The target is a phosphorylase from Lactobacillaceae, or possibly one domain of it. The binding site combines a β-strand available for backbone pairing with a largely hydrophobic surface on the neighbouring helices.

Target sequence: MLDWLISYGVEQVLAFGNAGALIDLPENAMLISIRALRDEGTSFHYIKPGQFVDLQSAFLDQIEDILNELGQTYAEITTWTTDGFFRETPRKVKEFRQLGAAMVEMECAGMAACAQFRKIDFAPILFAADSLADVLHYDYRSWGAQAHRLGLGIGAQVLAKL

Starting design, an 88-residue minibinder: SGKFALFALHPDNQVSVLAFDPDSDNPDEGVEVIPPESDSPDDLDKAFAKLKKLAGGDEEVIKALEELKSKIKPERLPNGKVKFVVVR

Backbone model:
């Protein structure tokens, strides 16, 4: 997906999605990932081995400046990116919370690693699902729909000011 | 797997959007809404109709989309195609 956009000459990517909350957060809280813990294989194809991908950048600062101008409330967090979301999750949840993760999803580390390898700007903004139980044990169709709508609205406003 | 909506910027304020329809039963398809090069200026209106569908009747999202659309202008390319750029 991201490689496809790069082939068309894209230089900056703003991504919105939902993620499972590992800490107590309001439903649809807006969270900016500044670090992605690597529990997946995709990022290792792009950048050297390591425990996390660092997403802090001048582009992320620019996005945050725009969000502040828009009066949007957000928090900076560490996310846990995993390709094994439904396996050993209760134990892994505890482990990754201890490493500082506030959120869990399946794409951030891989997309951020690809962006770093290809030298494009990347910022993921996450919206909290209702609860970890809803993310881990239920059909995810319902928790994805509202995040896409919120991301679409915020993304349109941010894009207009970049 | 989580789902992402992507906003992508090209050089010279050109814009592309890729989004998944969260209500779709088609798990394998991302939706390209505003392509890098288009055949017609009318494709902007079609793309924003799709974006408004994804908004699901949320009036604030629809308002944000209309404001963004008002800042996007078509530019005709030498090959006869059109690109869409955000005018600041």
């Amino acid at each position: 997906m991201l490689d496809w956009l790069i082939s068309y000459g894209v230089e900056q990517v703003l991504a919105f999605g939902n993620a499972g909350a590992l800490i107590d957060l309001p439903e649809n809280a807006m969270l900016i990932s500044i670090r992605a813990l690597r529990d997946e294989g995709t990022s290792f194809h792009y950048i050297k081995p390591g425990q996390f991908v660092d997403l802090q950048s001048a582009f992320l600062d620019q996005i945050e400046d725009i969000l502040n101008e828009l009066g949007q409330t957000y928090a900076e967090i560490t996310t846990w990116t995993t390709d094994g979301f439904f396996r050993e999750t209760p134990r892994k949840v505890k482990e990754f919370r201890q490493l500082g993760a506030a959120m869990v999803e399946m794409e951030c580390a891989g997309m951020a690693a690809c962006a770093q390898f290809r030298k494009i700007d990347f910022a993921p903004i996450l919206f909290a699902a209702d609860s970890l139980a809803d993310v881990l044990h239920y059909d995810y169709r319902s928790w994805g729909a509202q995040a896409h709508r919120l991301g679409l609205g915020i993304g349109a406003q941010v894009l207009a000011k970049l | 797997s989580g789902k992402f909506a992507l906003f992508a910027l090209h050089p010279d304020n050109q814009v592309s959007v890729l989004a998944f329809d969260p209500d779709s039963d088609n798990p394998d398809e991302g939706v390209e809404v505003i392509p890098p090069e288009s055949d017609s200026p009318d494709d902007l209106d079609k793309a924003f109709a799709k974006l408004k569908k994804l908004a699901g009747g949320d009036e604030e999202v629809i308002k944000a989309l209309e404001e963004l659309k008002s800042k996007i202008k078509p530019e005709r390319l030498p090959n006869g195609k059109v690109k869409f750029v955000v005018v600041r």

The binder's first strand pairs with the target between target Glu11 and Phe16, while its second helix lies against the target helix bearing Leu152, Ala156 and Leu159. All structures and shifts in binding described here are computed, and none has been checked experimentally.

The first mutant, Leu65Glu, replaces a second-helix leucine that rests on target Leu152. Predicted affinity is much lower than for the starting design. No reliable binding pose emerges, probably because a charged carboxylate suits this hydrophobic surface poorly.

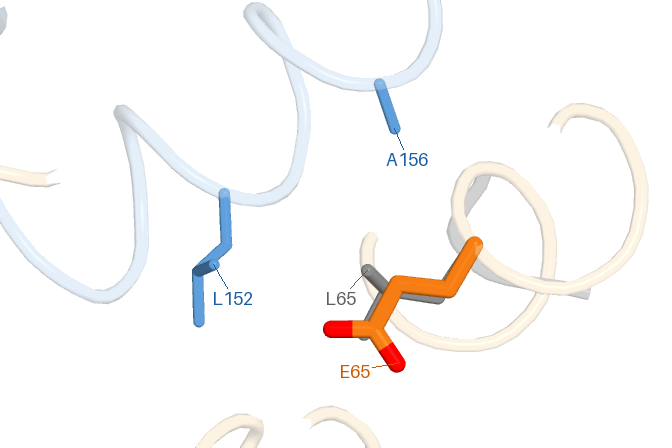
Leu65Glu, with the old side chain in gray, the new one in orange, and target Leu152 and Ala156 in blue. The close-ups each come from a single predicted structure, whose polar contacts are dashed; the text goes by what most predictions agree on, which may be fewer bonds.

Phe20Ser changes a loop residue that contacts target Met1 and hydrogen-bonds through its backbone to target His148. Predicted affinity is much higher, and this mutant becomes the running best. Ser20 makes no persistent contact, but binder Phe4, Leu18 and Leu54 now reach target Met1, Trp4 and Leu152, respectively. Removing the bulky ring may let the binder settle more favorably, although Phe4 loses its packing against the target strand.

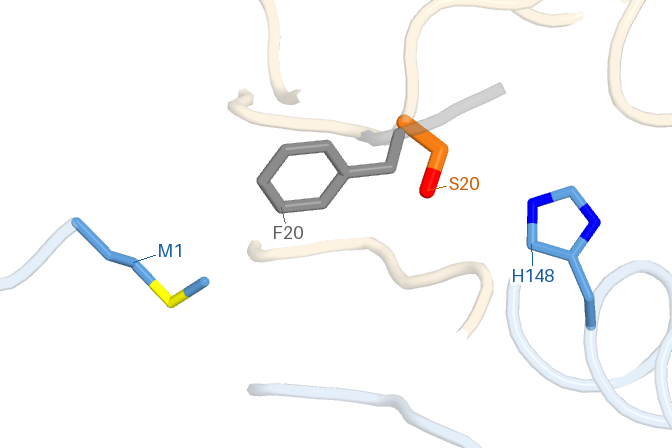
Phe20Ser with target Met1 and His148.

Leu51Val shortens a first-helix side chain that only grazes target Leu152. The mutant has higher predicted affinity, so Val51 joins Ser20 in the running best. The valine has no stable target contact here, while binder Ala5 gains contacts with target Phe16, Gly151 and Leu152. The benefit may be indirect, through closer seating of the first strand.

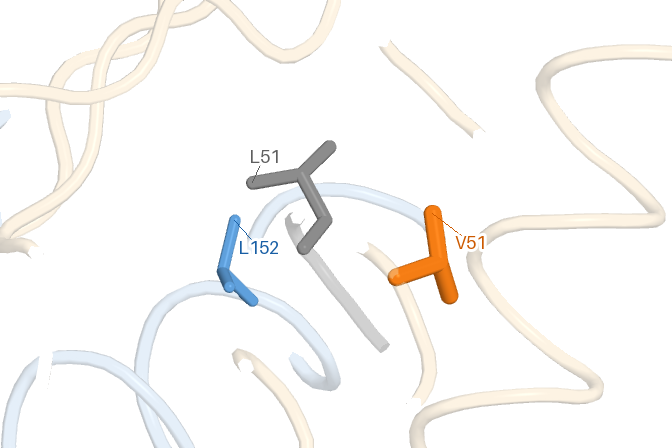
Leu51Val beside target Leu152.

Leu65Val puts a smaller hydrophobic residue where leucine meets target Leu152. Predicted affinity is far lower. Val65 only brushes target Leu152 and Ala156. Together with the glutamate result, this suggests that the position needs both nonpolar character and leucine's reach.

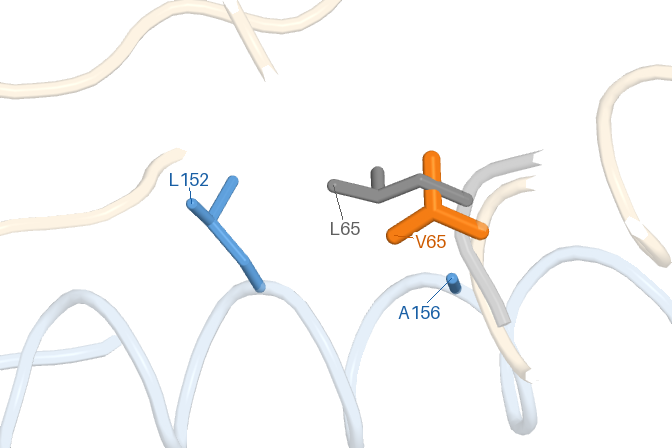
Leu65Val with target Leu152 and Ala156.

Lys3Ile, Val17Ile and Asp42Glu come together. Loop residue Lys3 lies against target Ala145 and His148, second-strand Val17 skims target Leu152 and Leu159, and first-helix Asp42 has no regular contact. Predicted affinity is about the same, and the running best stands. Ile3 contacts target Ala15 and Glu107, Ile17 meets target Leu159, and Glu42 stays off the interface. Binder Gly2 and Phe4 gain backbone hydrogen bonds to target Asn18 and Phe16, perhaps offset by packing lost at binder Ala5.

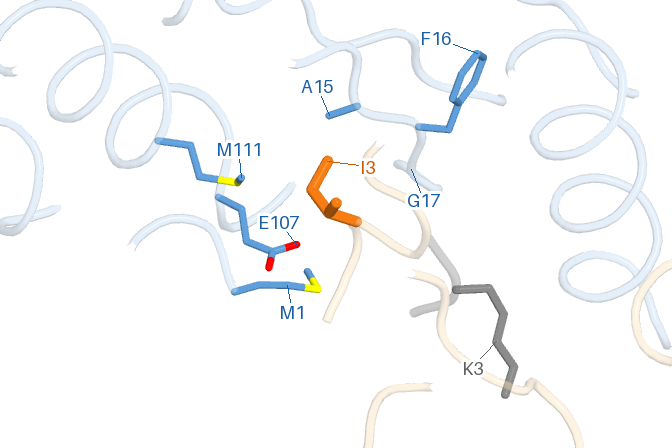
Lys3Ile, with the old binder laid onto the new pose, near target Ala15, Phe16 and Glu107.

Phe7Met, Ala8Ile and Leu9Asn alter the first strand. Phe7 lies among target Phe16, Leu152, Gly155, Ala156 and Leu159, and Ala8 touches target Val10. Leu9 pairs with the target backbone and contacts target Leu159 and Leu162. The combination gives much lower predicted affinity and no dependable pose. Lost hydrophobic packing is a plausible cause, but no single substitution can be blamed.

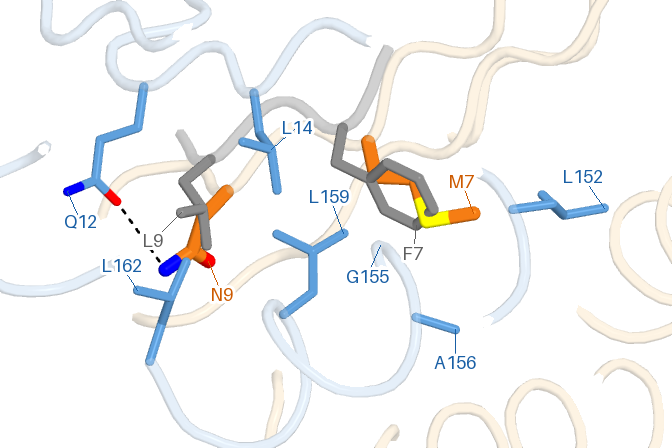
Phe7Met and Leu9Asn with target Gln12, Leu14, Leu152, Leu159 and Leu162.

Lys3Ile alone replaces the lysine lying against target Ala145 and His148. Predicted affinity is essentially unchanged, and the substitution is not kept. Ile3 contacts target Ala15, Glu107 and Met111, and the extra backbone pairing appears again. Binder Ala5 again loses packing, so the rearrangement seems to be an even trade.

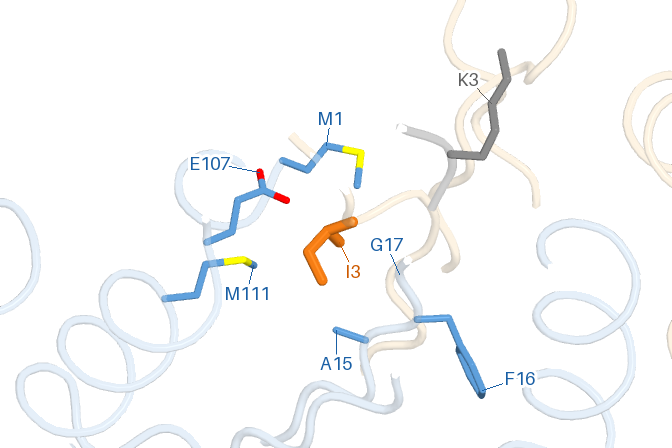
Lys3Ile, with the old binder overlaid on the new pose, near target Ala15, Glu107 and Met111.

Lys71Glu reverses the charge of a second-helix residue in marginal contact with target Ala160. Predicted affinity is far lower, and the binder cannot be placed with confidence. So light a contact does not explain the result.

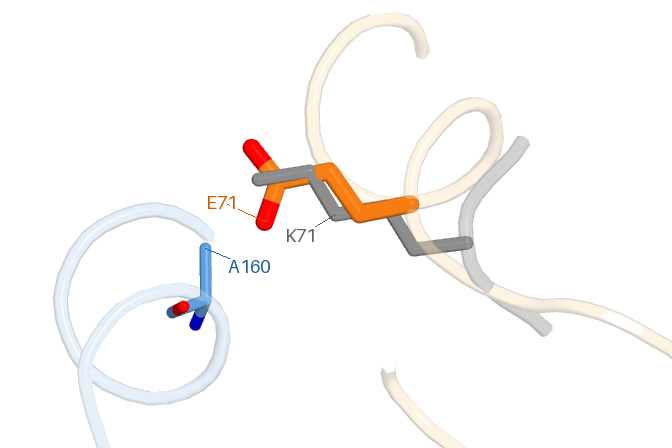
Lys71Glu beside target Ala160.

Phe7Thr removes the ring lodged between target Phe16 and the helix carrying target Leu152 and Leu159. The result is much lower predicted affinity. Thr7 keeps the backbone hydrogen bond to target Leu14 but packs only against target Leu159, which suggests that strand pairing cannot make up for an underfilled pocket.

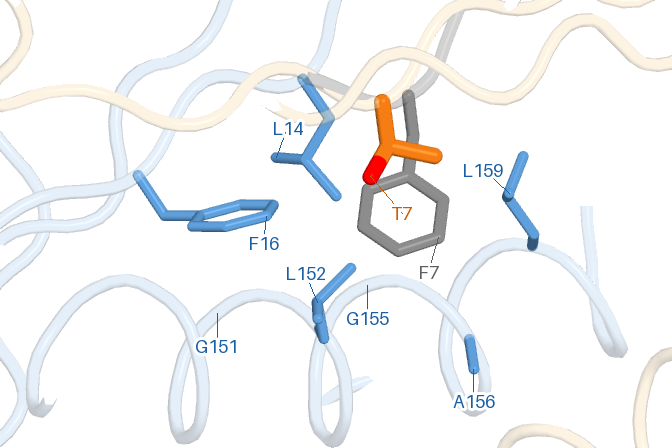
Phe7Thr among target Leu14, Phe16, Leu152 and Leu159.

Glu37Trp places a large aromatic group at a loop position that lightly touches target Tyr8. Predicted affinity is much lower. The tryptophan finds no lasting partner, and binder Lys3, Ala5 and Ser20 lose contacts. The local contacts offer no clear reason for so large an effect.

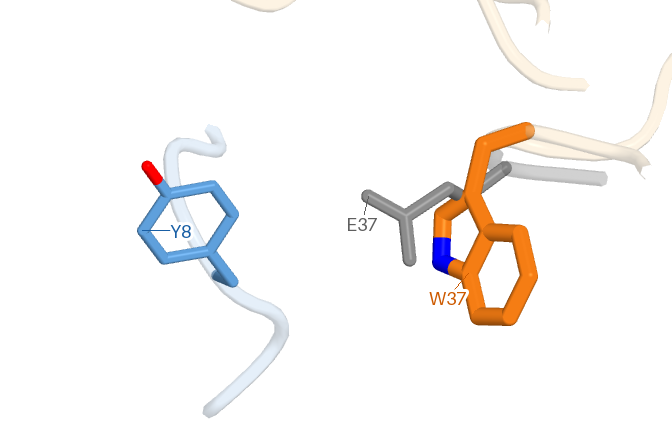
Glu37Trp beside target Tyr8.

Phe4Leu exchanges a first-strand ring that leans on target Met1 for an aliphatic side chain. This mutant's predicted affinity is far lower. Leu4 makes only glancing contacts with target Met1, Phe16, Met111 and His148, and binder Ala5 loses target Gly151 and Leu152. Leucine may seat this end of the strand less well.

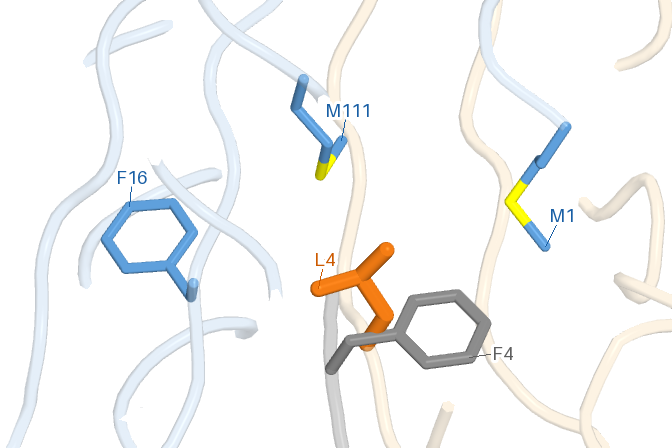
Phe4Leu with target Met1, Phe16 and Met111.

Phe7Val puts a small nonpolar residue in place of the ring that contacts target Phe16, Leu152 and Leu159. Predicted affinity is much lower. Val7 retains the backbone bond and touches target Phe16 and Leu159, but no longer reaches target Leu152, Gly155 or Ala156. Hydrophobicity without bulk appears insufficient.

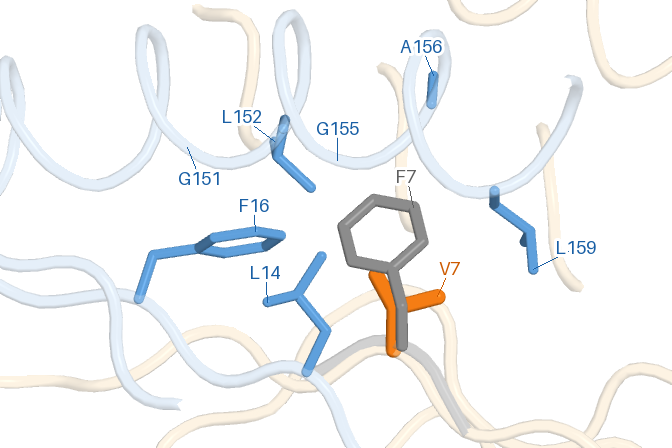
Phe7Val among target Phe16, Leu152, Gly155 and Leu159.

Pro11His changes the end of the first strand, where proline rests on target Glu11. Predicted affinity comes out far lower, even though His11 keeps that contact and adds a hydrogen bond to it. Binder Lys3 and Ala5 lose contacts, so proline's rigidity may help position the whole strand.

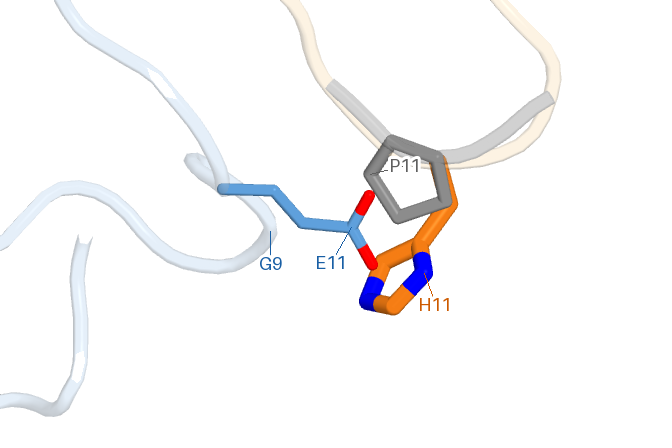
Pro11His with target Gly9 and Glu11.

Phe7Asn introduces an amide where the ring sits among target Phe16, Leu152 and Leu159. Predicted affinity is much lower. Like threonine, asparagine keeps only the backbone bond to target Leu14 and packing against target Leu159. All three single substitutions here point to a need for a large hydrophobic side chain.

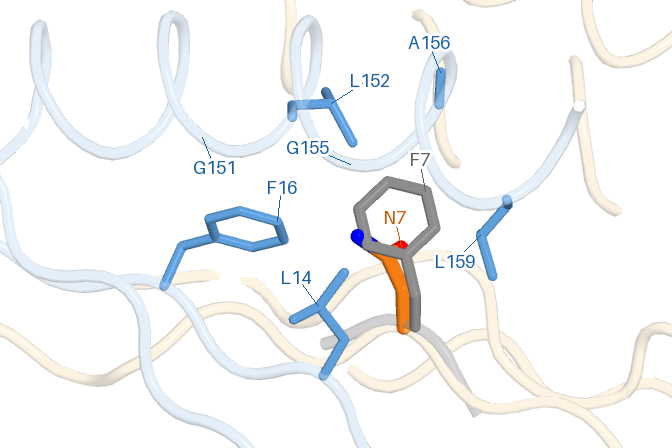
Phe7Asn among target Leu14, Phe16, Leu152 and Leu159.

Arg88Gln neutralizes the side chain of the binder's C-terminal residue, which just reaches target Leu162. The mutant has far lower predicted affinity and no trustworthy pose. As with Lys71Glu, a positive charge is lost near the end of the target chain. Electrostatics could matter, but the contacts do not establish this.

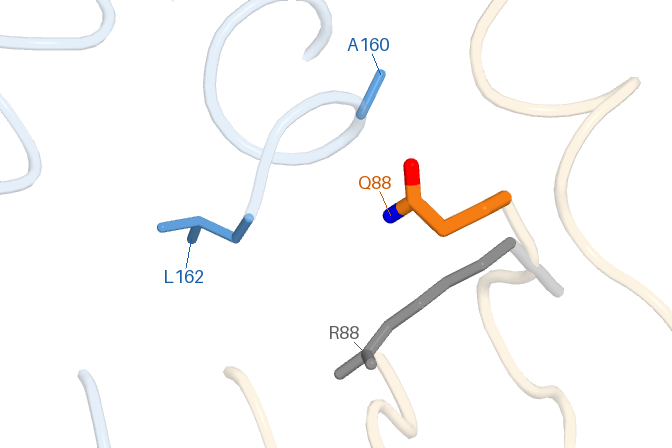
Arg88Gln with target Ala160 and Leu162.

Phe4Glu replaces the ring against target Met1 with an acidic side chain. Predicted affinity is much lower. Glu4 sits close to target Glu107, so repulsion between like charges probably compounds the loss of the ring.

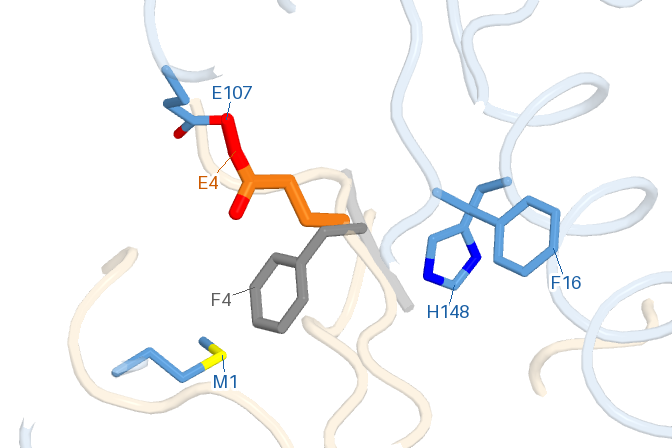
Phe4Glu with target Met1, Phe16, Glu107 and His148.

Lys3Ile is next combined with Gly30Leu in a loop and Val86Leu in the fifth strand. Lys3 touches target Ala145 and His148, while Gly30 and Val86 have no consistent target contact. Predicted affinity is higher, and all three substitutions enter the running best. Ile3 contacts target Met1, Ala15 and Glu107, and the extended backbone pairing returns. Leu30 also meets target Met1, and Leu86 grazes target Leu159 and Ala160. Since Lys3Ile alone is neutral, the gain probably involves added nonpolar contact from one or both leucines, perhaps in concert with Ile3.

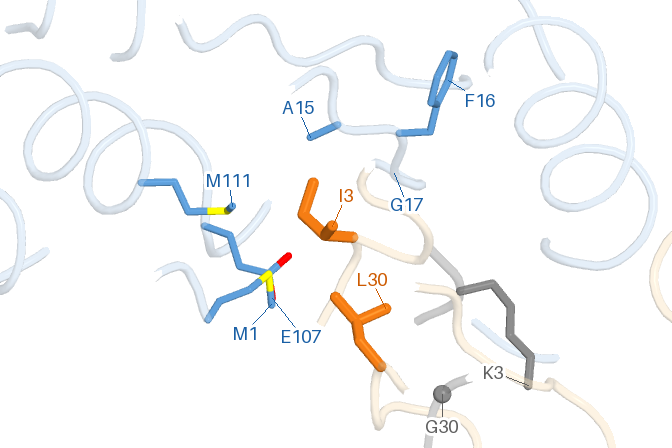
Lys3Ile and Gly30Leu, with the old binder laid onto the new pose, near target Met1, Ala15 and Glu107.

Phe4Lys, Leu6Met and Leu68Val change three packing residues. Phe4 now lies among target Phe16, Gly17, Asn18, Phe127, Ala147, His148 and Gly151. First-strand Leu6 touches target Met1, Val13 and Ala15, and second-helix Leu68 touches target Ala156, Leu159 and Ala160. Predicted affinity stays about level, and the running best is retained. Met6 and Val68 keep the same partners, while Lys4 preserves the backbone bond to target Phe16 and contacts target Gly144 and His148. New contacts, including a hydrogen bond from binder Lys71 to the backbone of target Ala160, may compensate for the missing ring.

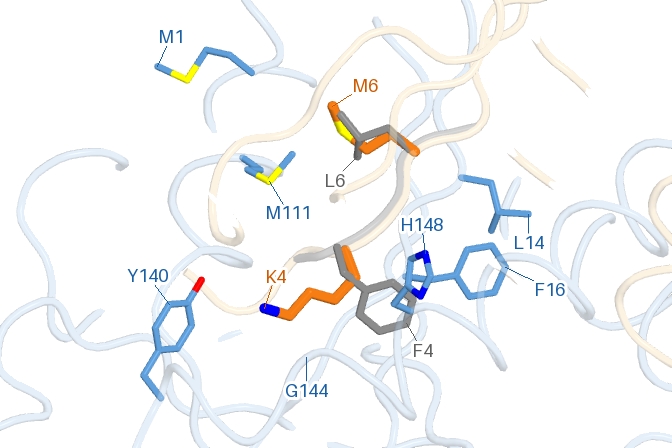
Phe4Lys and Leu6Met with target Met1, Phe16, Gly144 and His148.

The best design overall carries Lys3Ile, Phe20Ser, Gly30Leu, Leu51Val and Val86Leu. Its predicted affinity is much higher than that of the starting design, and its interface is modelled with confidence.

Final sequence: SGIFALFALHPDNQVSVLASDPDSDNPDELVEVIPPESDSPDDLDKAFAKVKKLAGGDEEVIKALEELKSKIKPERLPNGKVKFVLVR

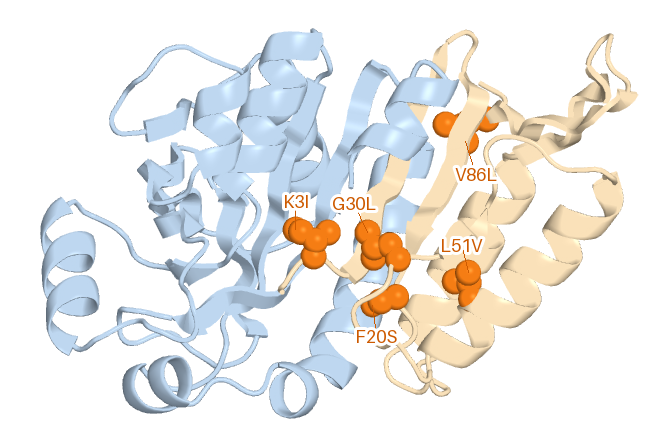
The final complex, with the target in pale blue, the binder in pale orange and side chains that differ from the start as orange spheres.

The predictions favor a binder that pairs its backbone along the target from Glu11 to Asn18 and covers the adjacent helices with nonpolar side chains. The clearest preferences on the binder are a large hydrophobic residue such as phenylalanine at 7, leucine at 65 and proline at 11. Binder Leu6, Leu9 and Leu68 add hydrophobic packing, with methionine at 6 and valine at 68 tolerated in one combination. At position 4, phenylalanine is favored over leucine or glutamate, although lysine is tolerated in that same combination, where strand pairing is extended. Binder Glu37, Lys71 and Arg88 are worth keeping despite their modest contacts.

Around this core, the predictions favor the smaller serine at 20 and valine at 51, along with Ile3, Leu30 and Leu86 as a set. They argue against small or polar residues at 7, a shorter or acidic residue at 65, tryptophan at 37, and a negative charge next to target Glu107.